Client: What are the two sequences, and how are residues numbered?

Consultant: The target is the DUF551 domain-containing protein from Martelella, possibly just one domain of it. The binder is a nanobody, a single antibody domain. Numbering runs sequentially along each chain, not by an antibody scheme.

Target sequence: MNGWNFDISAAPQGRHSISTYKTNAGETRERRDFVPEKVWIATKCEKVFPSYRLENGRWGGLATGEEPIAWMPYEVPVHPNSLQEDAA
Starting binder sequence: QVQLVESGGGSVQAGGSLRLSCAASGSTSSIETLGWFRQAPGKEREGVAALIKDLDRTYYADSVKGRFTVSLDNAKNTVYLQMNSLKPEDTALYYCAANDVLAGNVFDPGEYAYWGQGTQVTVSA

Folding the sequences together gives this model.
Amino acid sequence: MNGWNFDISAAPQGRHSISTYKTNAGETRERRDFVPEKVWIATKCEKVFPSYRLENGRWGGLATGEEPIAWMPYEVPVHPNSLQEDAA
Amino acid sequence: QVQLVESGGGSVQAGGSLRLSCAASGSTSSIETLGWFRQAPGKEREGVAALIKDLDRTYYADSVKGRFTVSLDNAKNTVYLQMNSLKPEDTALYYCAANDVLAGNVFDPGEYAYWGQGTQVTVSA
């Protein structure tokens, strides 16, 4: 296998982030934000590009006729200092 | 809220060129998907071109591929549609559209929350 996951339904779905704020009346309320997870997708028409799953589970950034069939983690290089957290 | 204002429409002879501009204002840092649509009289609104900022991808309908180019000047919050080799069938009211999130199908007008007023493009034989 060349790193592609052909179980397209297993691709990460993203997560919700919850925060709080105060109204003008002083009430504390919650705010929900959807945080998607970018991945590589491969389509049946043999295109490869980054995408993520929308909050409703559909894939984003498709043109008509593009059908995702495989995905890979979107690995972006990180600064070397960020990799040292596991050395302790 | 996002406000979109199109400009650059007009009349041109077949074979000519026009560049449409769409200036975005308001909460523009959250815009992710930008699209150009057109509607001719008696026809459904159709997607022409689109751009996704975070994915750095552009999209074109088959009928305009190779003739039209969409681009973004992120510093000016302005998206452009360069239209070359214009044909009478390109005559339509052209709309700029945007959404805060990634569209599922970038050519589906239902995926877009914000719309401009439209700018008329007329191509004579």

Client: Where does the nanobody sit, and how solid is that picture?

Consultant: Its CDR2 and CDR3 loops cover a stretch of target strand, K47 to G60, and the loop after it, G61 to E66, with target K38 alongside. The surface is mixed: nonpolar patches at F49, P50, L54, L62 and A63, charges at K38, K47, R58 and E66, and exposed backbone around G61. Nothing here is measured: the complexes are model-built, and the effects on binding are predictions scored from those models.

Client: The first round makes three substitutions in CDR2: L to R at position 55, R to S at position 57 and Y to W at position 59. How does it fare?

Consultant: Predicted affinity decreases sharply, so the starting sequence remains the working design. There, L55 lies against target K38, P50 and S51. R57 pairs with E66, touches F49 and hydrogen-bonds to the backbone of G61, despite having K47's like charge nearby. Y59 also hydrogen-bonds to G61's backbone and covers G61 and A63. None of the three new side chains is placed reliably. One likely factor is that serine is too short and uncharged to replace R57, but the round can't divide the blame.

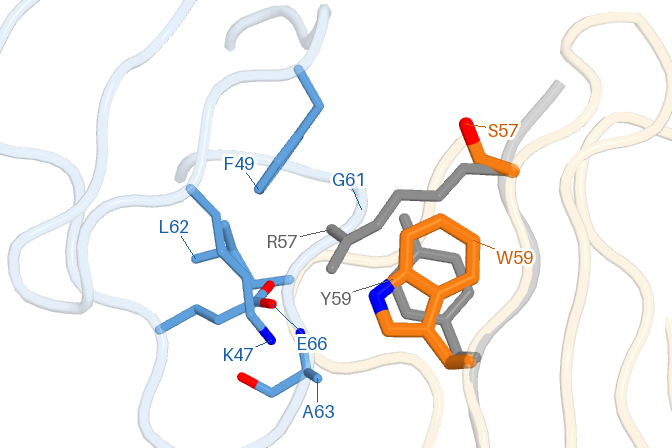
R to S at position 57 and Y to W at position 59 in the binder, laid onto the earlier design's pose, with old side chains gray, new ones orange and target residues including F49, G61 and E66 blue. Here and below, any dashes link polar atoms that lie close in one sampled model; the text goes by what most predictions agree on, which may be fewer bonds.

Client: Next is a single substitution in CDR3, G to Y at position 104.

Consultant: It ranks lower in the prediction, and the working design stays put. G104 bonds backbone to backbone with target G61 and L62. The model gives no dependable position for the tyrosine. Presumably a large side chain is hard to fit where the two backbones run so close.

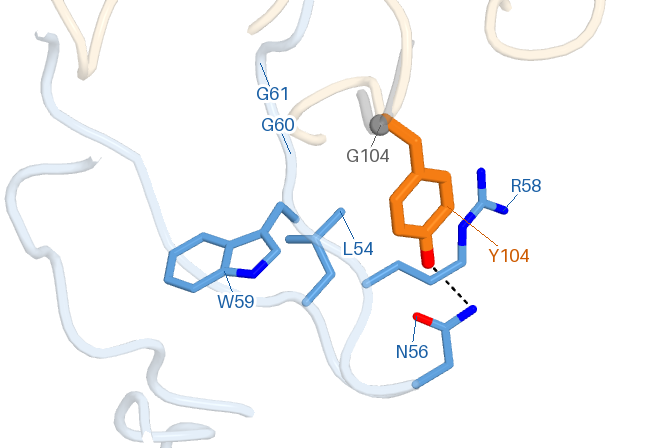
G to Y at position 104 in the binder, with target residues including L54, W59, G60 and G61.

Client: Back in CDR2, one round combines L to Q at position 55, R to F at position 57 and Y to Q at position 59.

Consultant: This comes out far behind in the prediction and isn't carried forward. The same three sets of contacts are at stake: L55 on K38, P50 and S51; R57 with E66, F49 and G61; Y59 on G61 and A63. The replacements have no trustworthy placement. Phenylalanine might suit F49, but it can't pair with E66, which may be part of the loss. The three effects remain tangled.

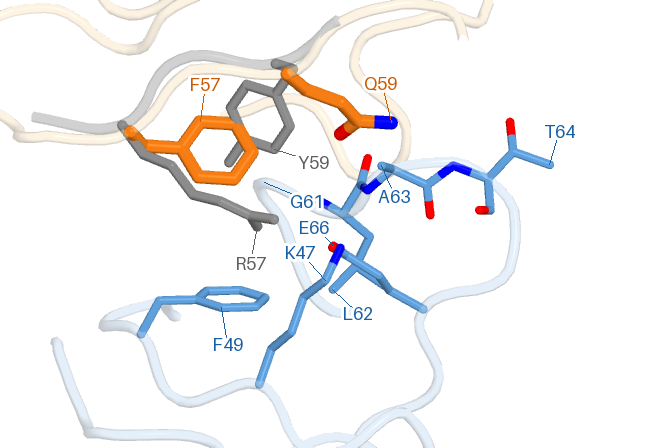
R to F at position 57 and Y to Q at position 59 in the binder, laid onto the earlier design's pose, with target residues including F49, G61, A63 and E66.

Client: What about three small changes in CDR3: A to S at position 103, G to A at position 104 and F to L at position 107?

Consultant: Together they are computed to be unfavorable, and the working design is unchanged. A103 and G104 both hold the target through backbone hydrogen bonds, A103 to G61 and G104 to G61 and L62, while F107 rests on A63. After the change, the model is unsure of all three positions. Leucine lacks phenylalanine's flat ring, but nothing here shows which substitution matters most.

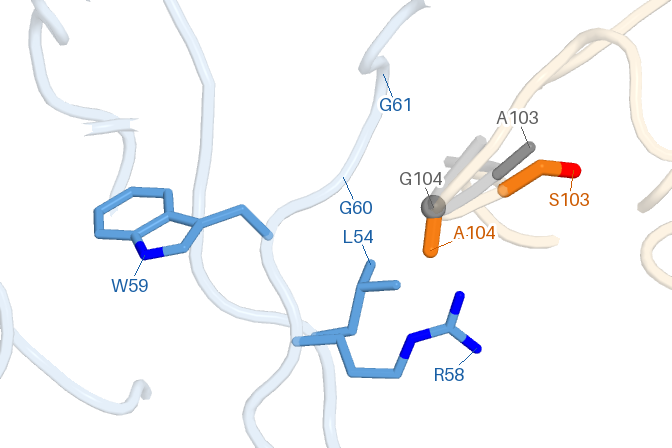
A to S at position 103 and G to A at position 104 in the binder, with target residues including L54, W59, G60 and G61.

Client: And L to I at position 55, alone?

Consultant: Predicted affinity barely moves, so the working design is kept. Isoleucine still touches target P50 but no longer K38 or S51, and L102 in CDR3 loses its contact with G61. The likely reason for so little change is that one nonpolar side chain has replaced another of the same size.

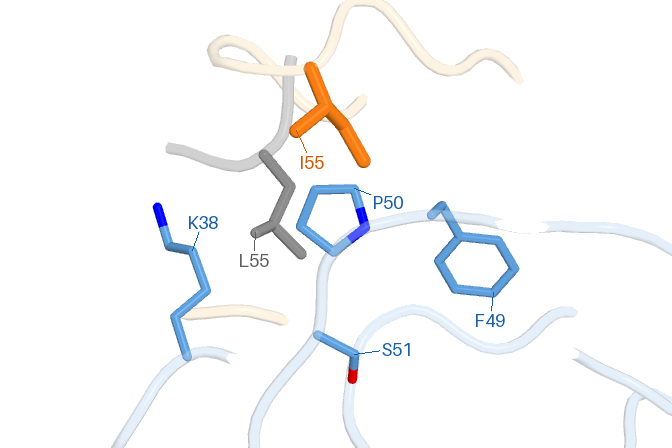
L to I at position 55 in the binder, with target residues K38, F49, P50 and S51.

Client: The following round spans both loops: L to K at position 55, G to S at position 104 and N to Y at position 105.

Consultant: It ranks much lower in the prediction and is dropped. L55 gives up a nonpolar side chain for a charged one, near target K38, so repulsion is a plausible contributor. G104 is the backbone partner of G61 and L62, and N105 hydrogen-bonds to T64. No new side chain is modelled with confidence, and the contributions can't be separated.

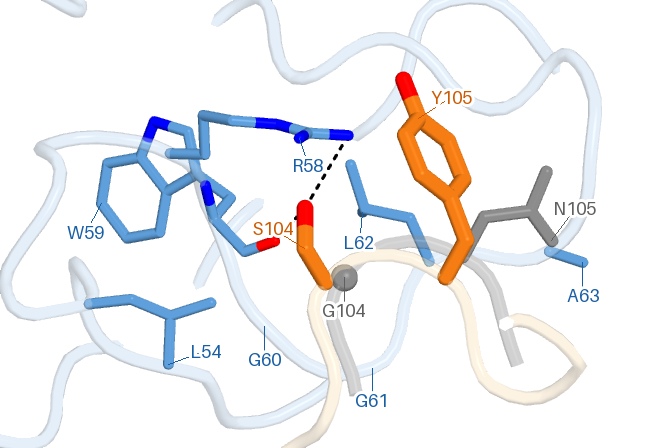
G to S at position 104 and N to Y at position 105 in the binder, with target residues including G60, G61, L62 and A63.

Client: Suppose only position 57 changes, R to K. The charge is the same.

Consultant: Even so, predicted affinity decreases by a large margin, and arginine stays. R57 reaches E66, F49 and the backbone of G61, whereas the lysine has no reliable pose. Positive charge alone seems not to be enough. Arginine's broader head group, able to form several hydrogen bonds, probably matters too.

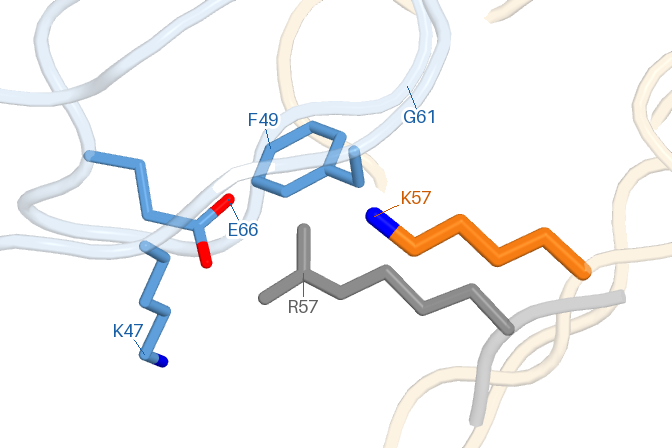
R to K at position 57 in the binder, with target residues K47, F49, G61 and E66.

Client: Then R to Y at the same position?

Consultant: It comes out behind in the prediction, though less severely than lysine, and the working design holds. The tyrosine's position is uncertain. It brings an aromatic ring and a hydroxyl group but no charge to pair with target E66, a likely cost.

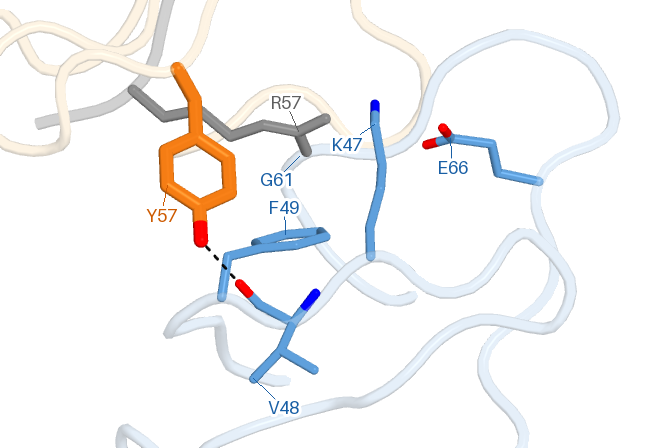
R to Y at position 57 in the binder, with target residues including K47, F49, G61 and E66.

Client: Another CDR3 round: L to Q at position 102, A to H at position 103 and V to I at position 106.

Consultant: The set is computed to be unfavorable and goes no further. L102 nestles against target Y52, L54, G60 and G61. A103 bonds to G61 through its backbone, and V106 does the same with L62 while also touching G61. The model can't settle the replacements. Polar glutamine looks ill-suited to L102's largely nonpolar surroundings, but the other two changes may also contribute.

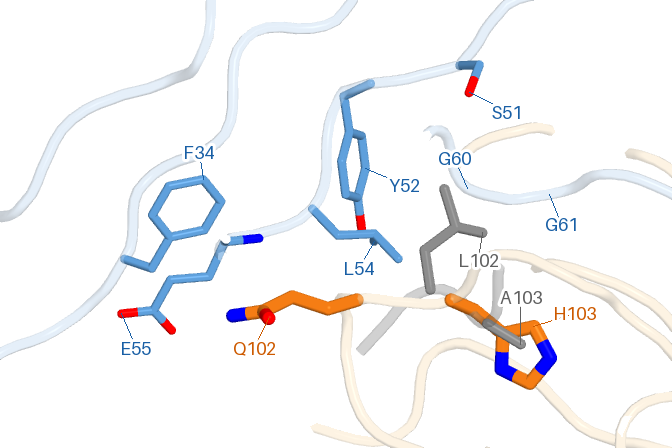
L to Q at position 102 and A to H at position 103 in the binder, laid onto the earlier design's pose, with target residues including Y52, L54, G60 and G61.

Client: Position 57 again, now R to S by itself.

Consultant: Predicted affinity falls steeply, and the substitution is rejected. Serine has neither the length nor the charge to stand in for R57 at E66 and F49, and its placement is unclear. This single change is enough for a large predicted loss, so it could account for much of the first round's result.

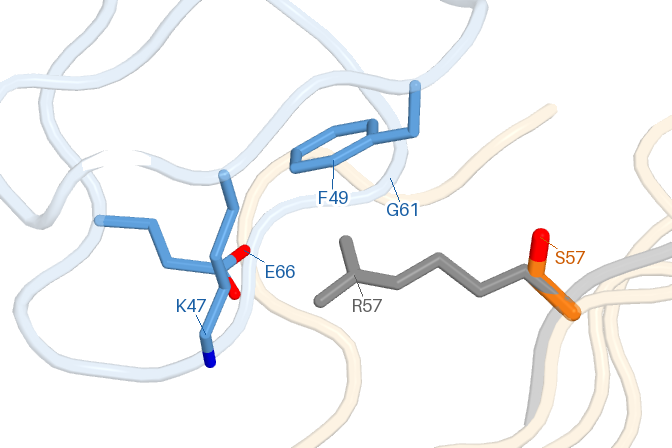
R to S at position 57 in the binder, laid onto the earlier design's pose, with target residues K47, F49, G61 and E66.

Client: How about R to M at position 57, with A to L at position 103 and N to T at position 105?

Consultant: This ranks far lower in the prediction, leaving the working design as it was. Methionine is long but uncharged, so it can't pair with target E66, a probable part of the problem. A103's backbone bond to G61 and N105's hydrogen bond to T64 are also in play, and all three new side chains are poorly resolved.

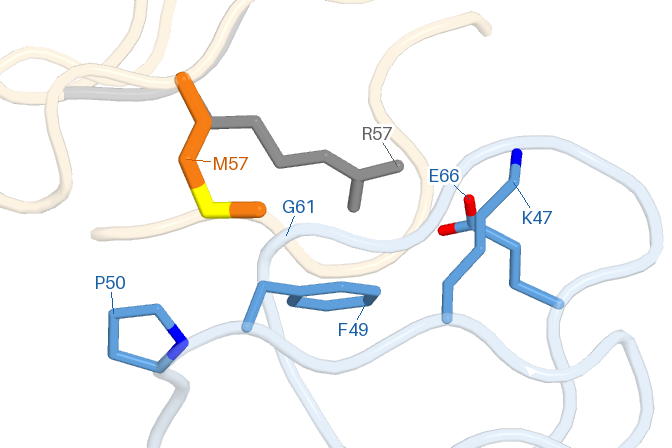
R to M at position 57 in the binder, laid onto the earlier design's pose, with target residues including F49, P50, G61 and E66.

Client: Now N to W at position 105, alone.

Consultant: It comes out ahead in the prediction and becomes the working design. N105's hydrogen bond to target T64 gives way to contact between W105 and both L62 and A63. F107 no longer touches A63, but the exchange still scores as a gain, plausibly because a large aromatic side chain covers more nonpolar surface.

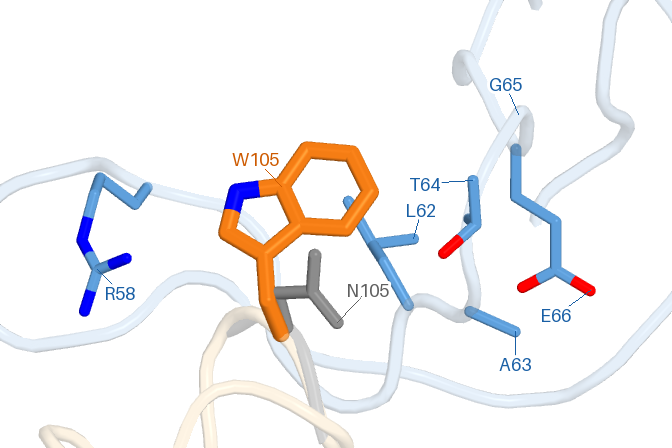
N to W at position 105 in the binder, with target residues including L62, A63, T64 and E66.

Client: With W105 in place, CDR2 takes three substitutions: I to S at position 52, K to R at position 53 and D to S at position 54.

Consultant: Predicted affinity increases strongly, and this is the new working design. Positions 52 and 53 have no steady target contact before or after. D54 forms a salt bridge with K38, and its backbone also hydrogen-bonds there. S54 keeps the backbone bond and adds a hydrogen bond to Y52, while W105 gains contact with T64. Those modest shifts, with a salt bridge given up, don't explain so large a gain, and the three substitutions can't be credited separately.

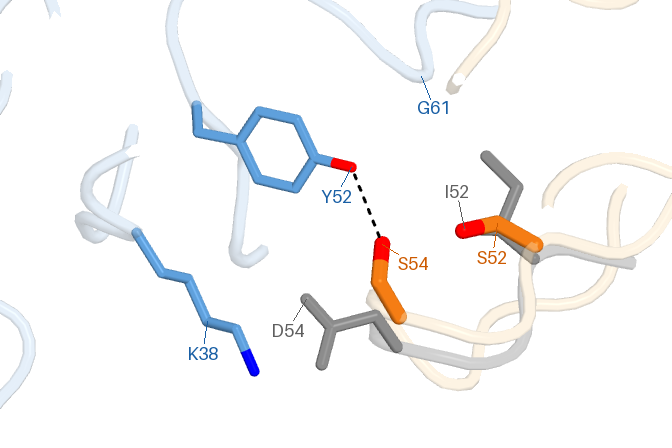
I to S at position 52 and D to S at position 54 in the binder, with target residues K38, Y52 and G61.

Client: L to D at position 102 comes next.

Consultant: It is computed to be strongly unfavorable, so L102 stays. Aspartate keeps contact with target Y52 and hydrogen-bonds to it, but L54, G60 and G61 are lost. V106 picks up L62, while L55 lets go of K38. The likely trouble is a charged side chain in a mostly nonpolar spot.

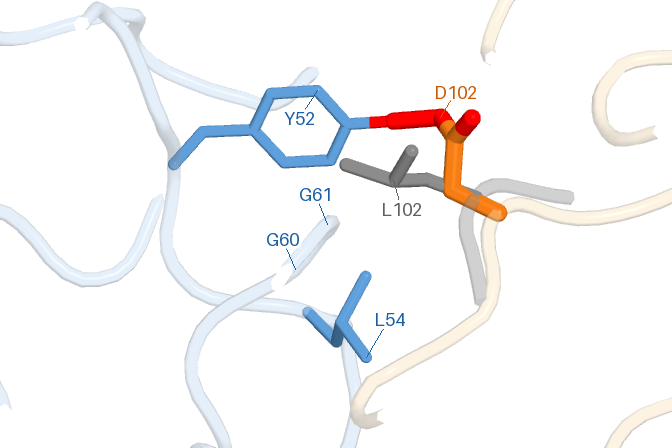
L to D at position 102 in the binder, with target residues Y52, L54, G60 and G61.

Client: And a round with R to G at position 57, G to S at position 104 and W to F at position 105?

Consultant: It lands far behind in the prediction, and the working design is retained. Glycine removes R57's entire side chain, and with it the means to pair with target E66, a likely contributor. G104's backbone bonds to G61 and L62 and W105's contacts with L62, A63 and T64 are all put in doubt, since no replacement is confidently placed. This says little about phenylalanine on its own.

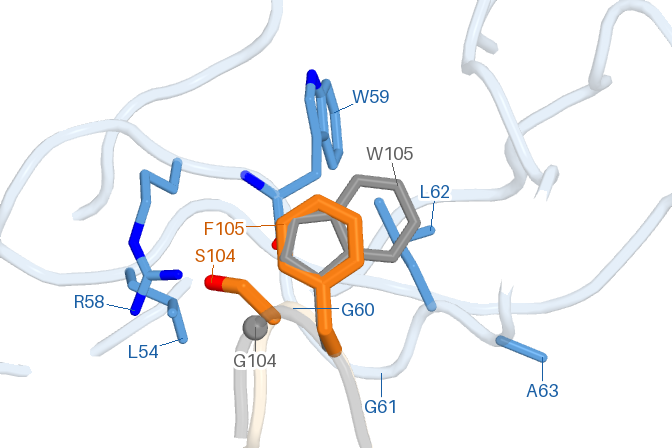
G to S at position 104 and W to F at position 105 in the binder, laid onto the earlier design's pose, with target residues including G60, G61, L62 and A63.

Client: Next, L to F at position 55, Y to N at position 59 and A to T at position 103.

Consultant: The trio ranks lower in the prediction and is set aside. F55 keeps L55's contacts with target K38, P50, S51 and Y52 and adds Y74. T103 keeps the backbone bond to G61. N59, though, makes only weak contact with G61, A63 and E66, and S54 loses its hydrogen bonds to K38 and Y52. Asparagine's smaller, non-aromatic side chain may be one cause, but the round doesn't isolate it.

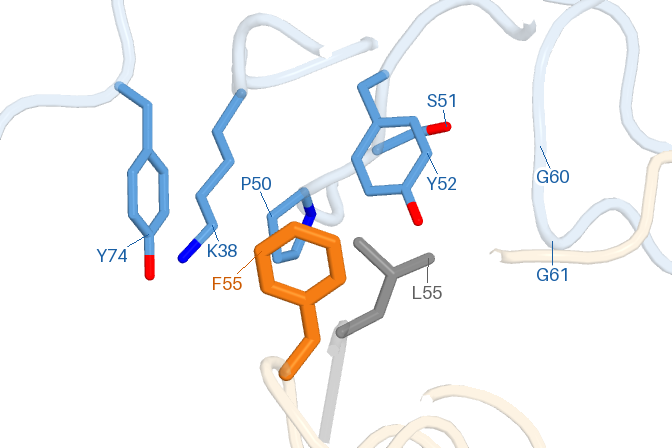
L to F at position 55 in the binder, with target residues including K38, P50, Y52 and Y74.

Client: Finally for position 102, what does L to V do?

Consultant: Predicted affinity decreases, though not as drastically as with aspartate, and leucine is kept. Valine still touches target Y52, L54 and G60 but not G61, while V106 gains L62. The side chain is nonpolar but smaller, so it probably fills the spot less well.

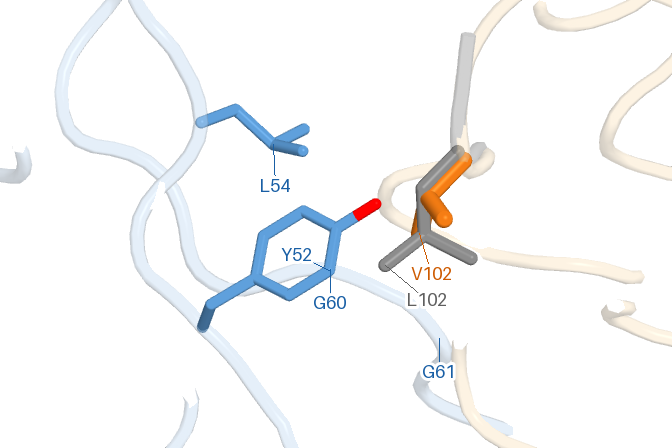
L to V at position 102 in the binder, with target residues Y52, L54, G60 and G61.

Client: Which design stands at the end?

Consultant: The one carrying N to W at position 105 plus I to S at position 52, K to R at position 53 and D to S at position 54. It is predicted to bind far better than the starting sequence, with moderate confidence in the modelled interface.

Final binder sequence: QVQLVESGGGSVQAGGSLRLSCAASGSTSSIETLGWFRQAPGKEREGVAALSRSLDRTYYADSVKGRFTVSLDNAKNTVYLQMNSLKPEDTALYYCAANDVLAGWVFDPGEYAYWGQGTQVTVSA

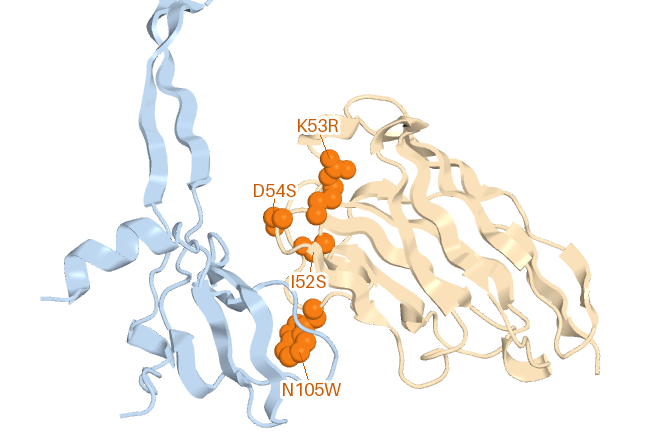
The whole final complex, with the target in pale blue, the binder in pale orange and the side chains that differ from the start as orange spheres.

Client: So what does this target want from a binder?

Consultant: The predictions favor arginine at position 57, facing target E66, F49 and the backbone of G61. Serine, lysine and tyrosine each lose ground there alone, and every combination that replaces it falls too. At position 102 they favor leucine against Y52, L54, G60 and G61: valine is worse, and a charged aspartate much worse.

At position 105, tryptophan over L62, A63 and T64 beats asparagine. Other side chains there appear only in mixed rounds, so their own effects are open. Position 104 is best left as glycine, close to the backbone of G61 and L62. Tyrosine is unfavorable there, while alanine and serine are untested alone.

Position 55 tolerates leucine or isoleucine near P50. Polar or charged replacements look risky, but they occur only in losing combinations. Keeping Y59 and A103 is likewise the cautious choice, not a proven need. Serine, arginine and serine at positions 52 to 54 work well as a set in the prediction, for reasons the contacts leave unclear.

Above all, the predictions warn against giving up R57, putting charge at position 102 or adding bulk at position 104.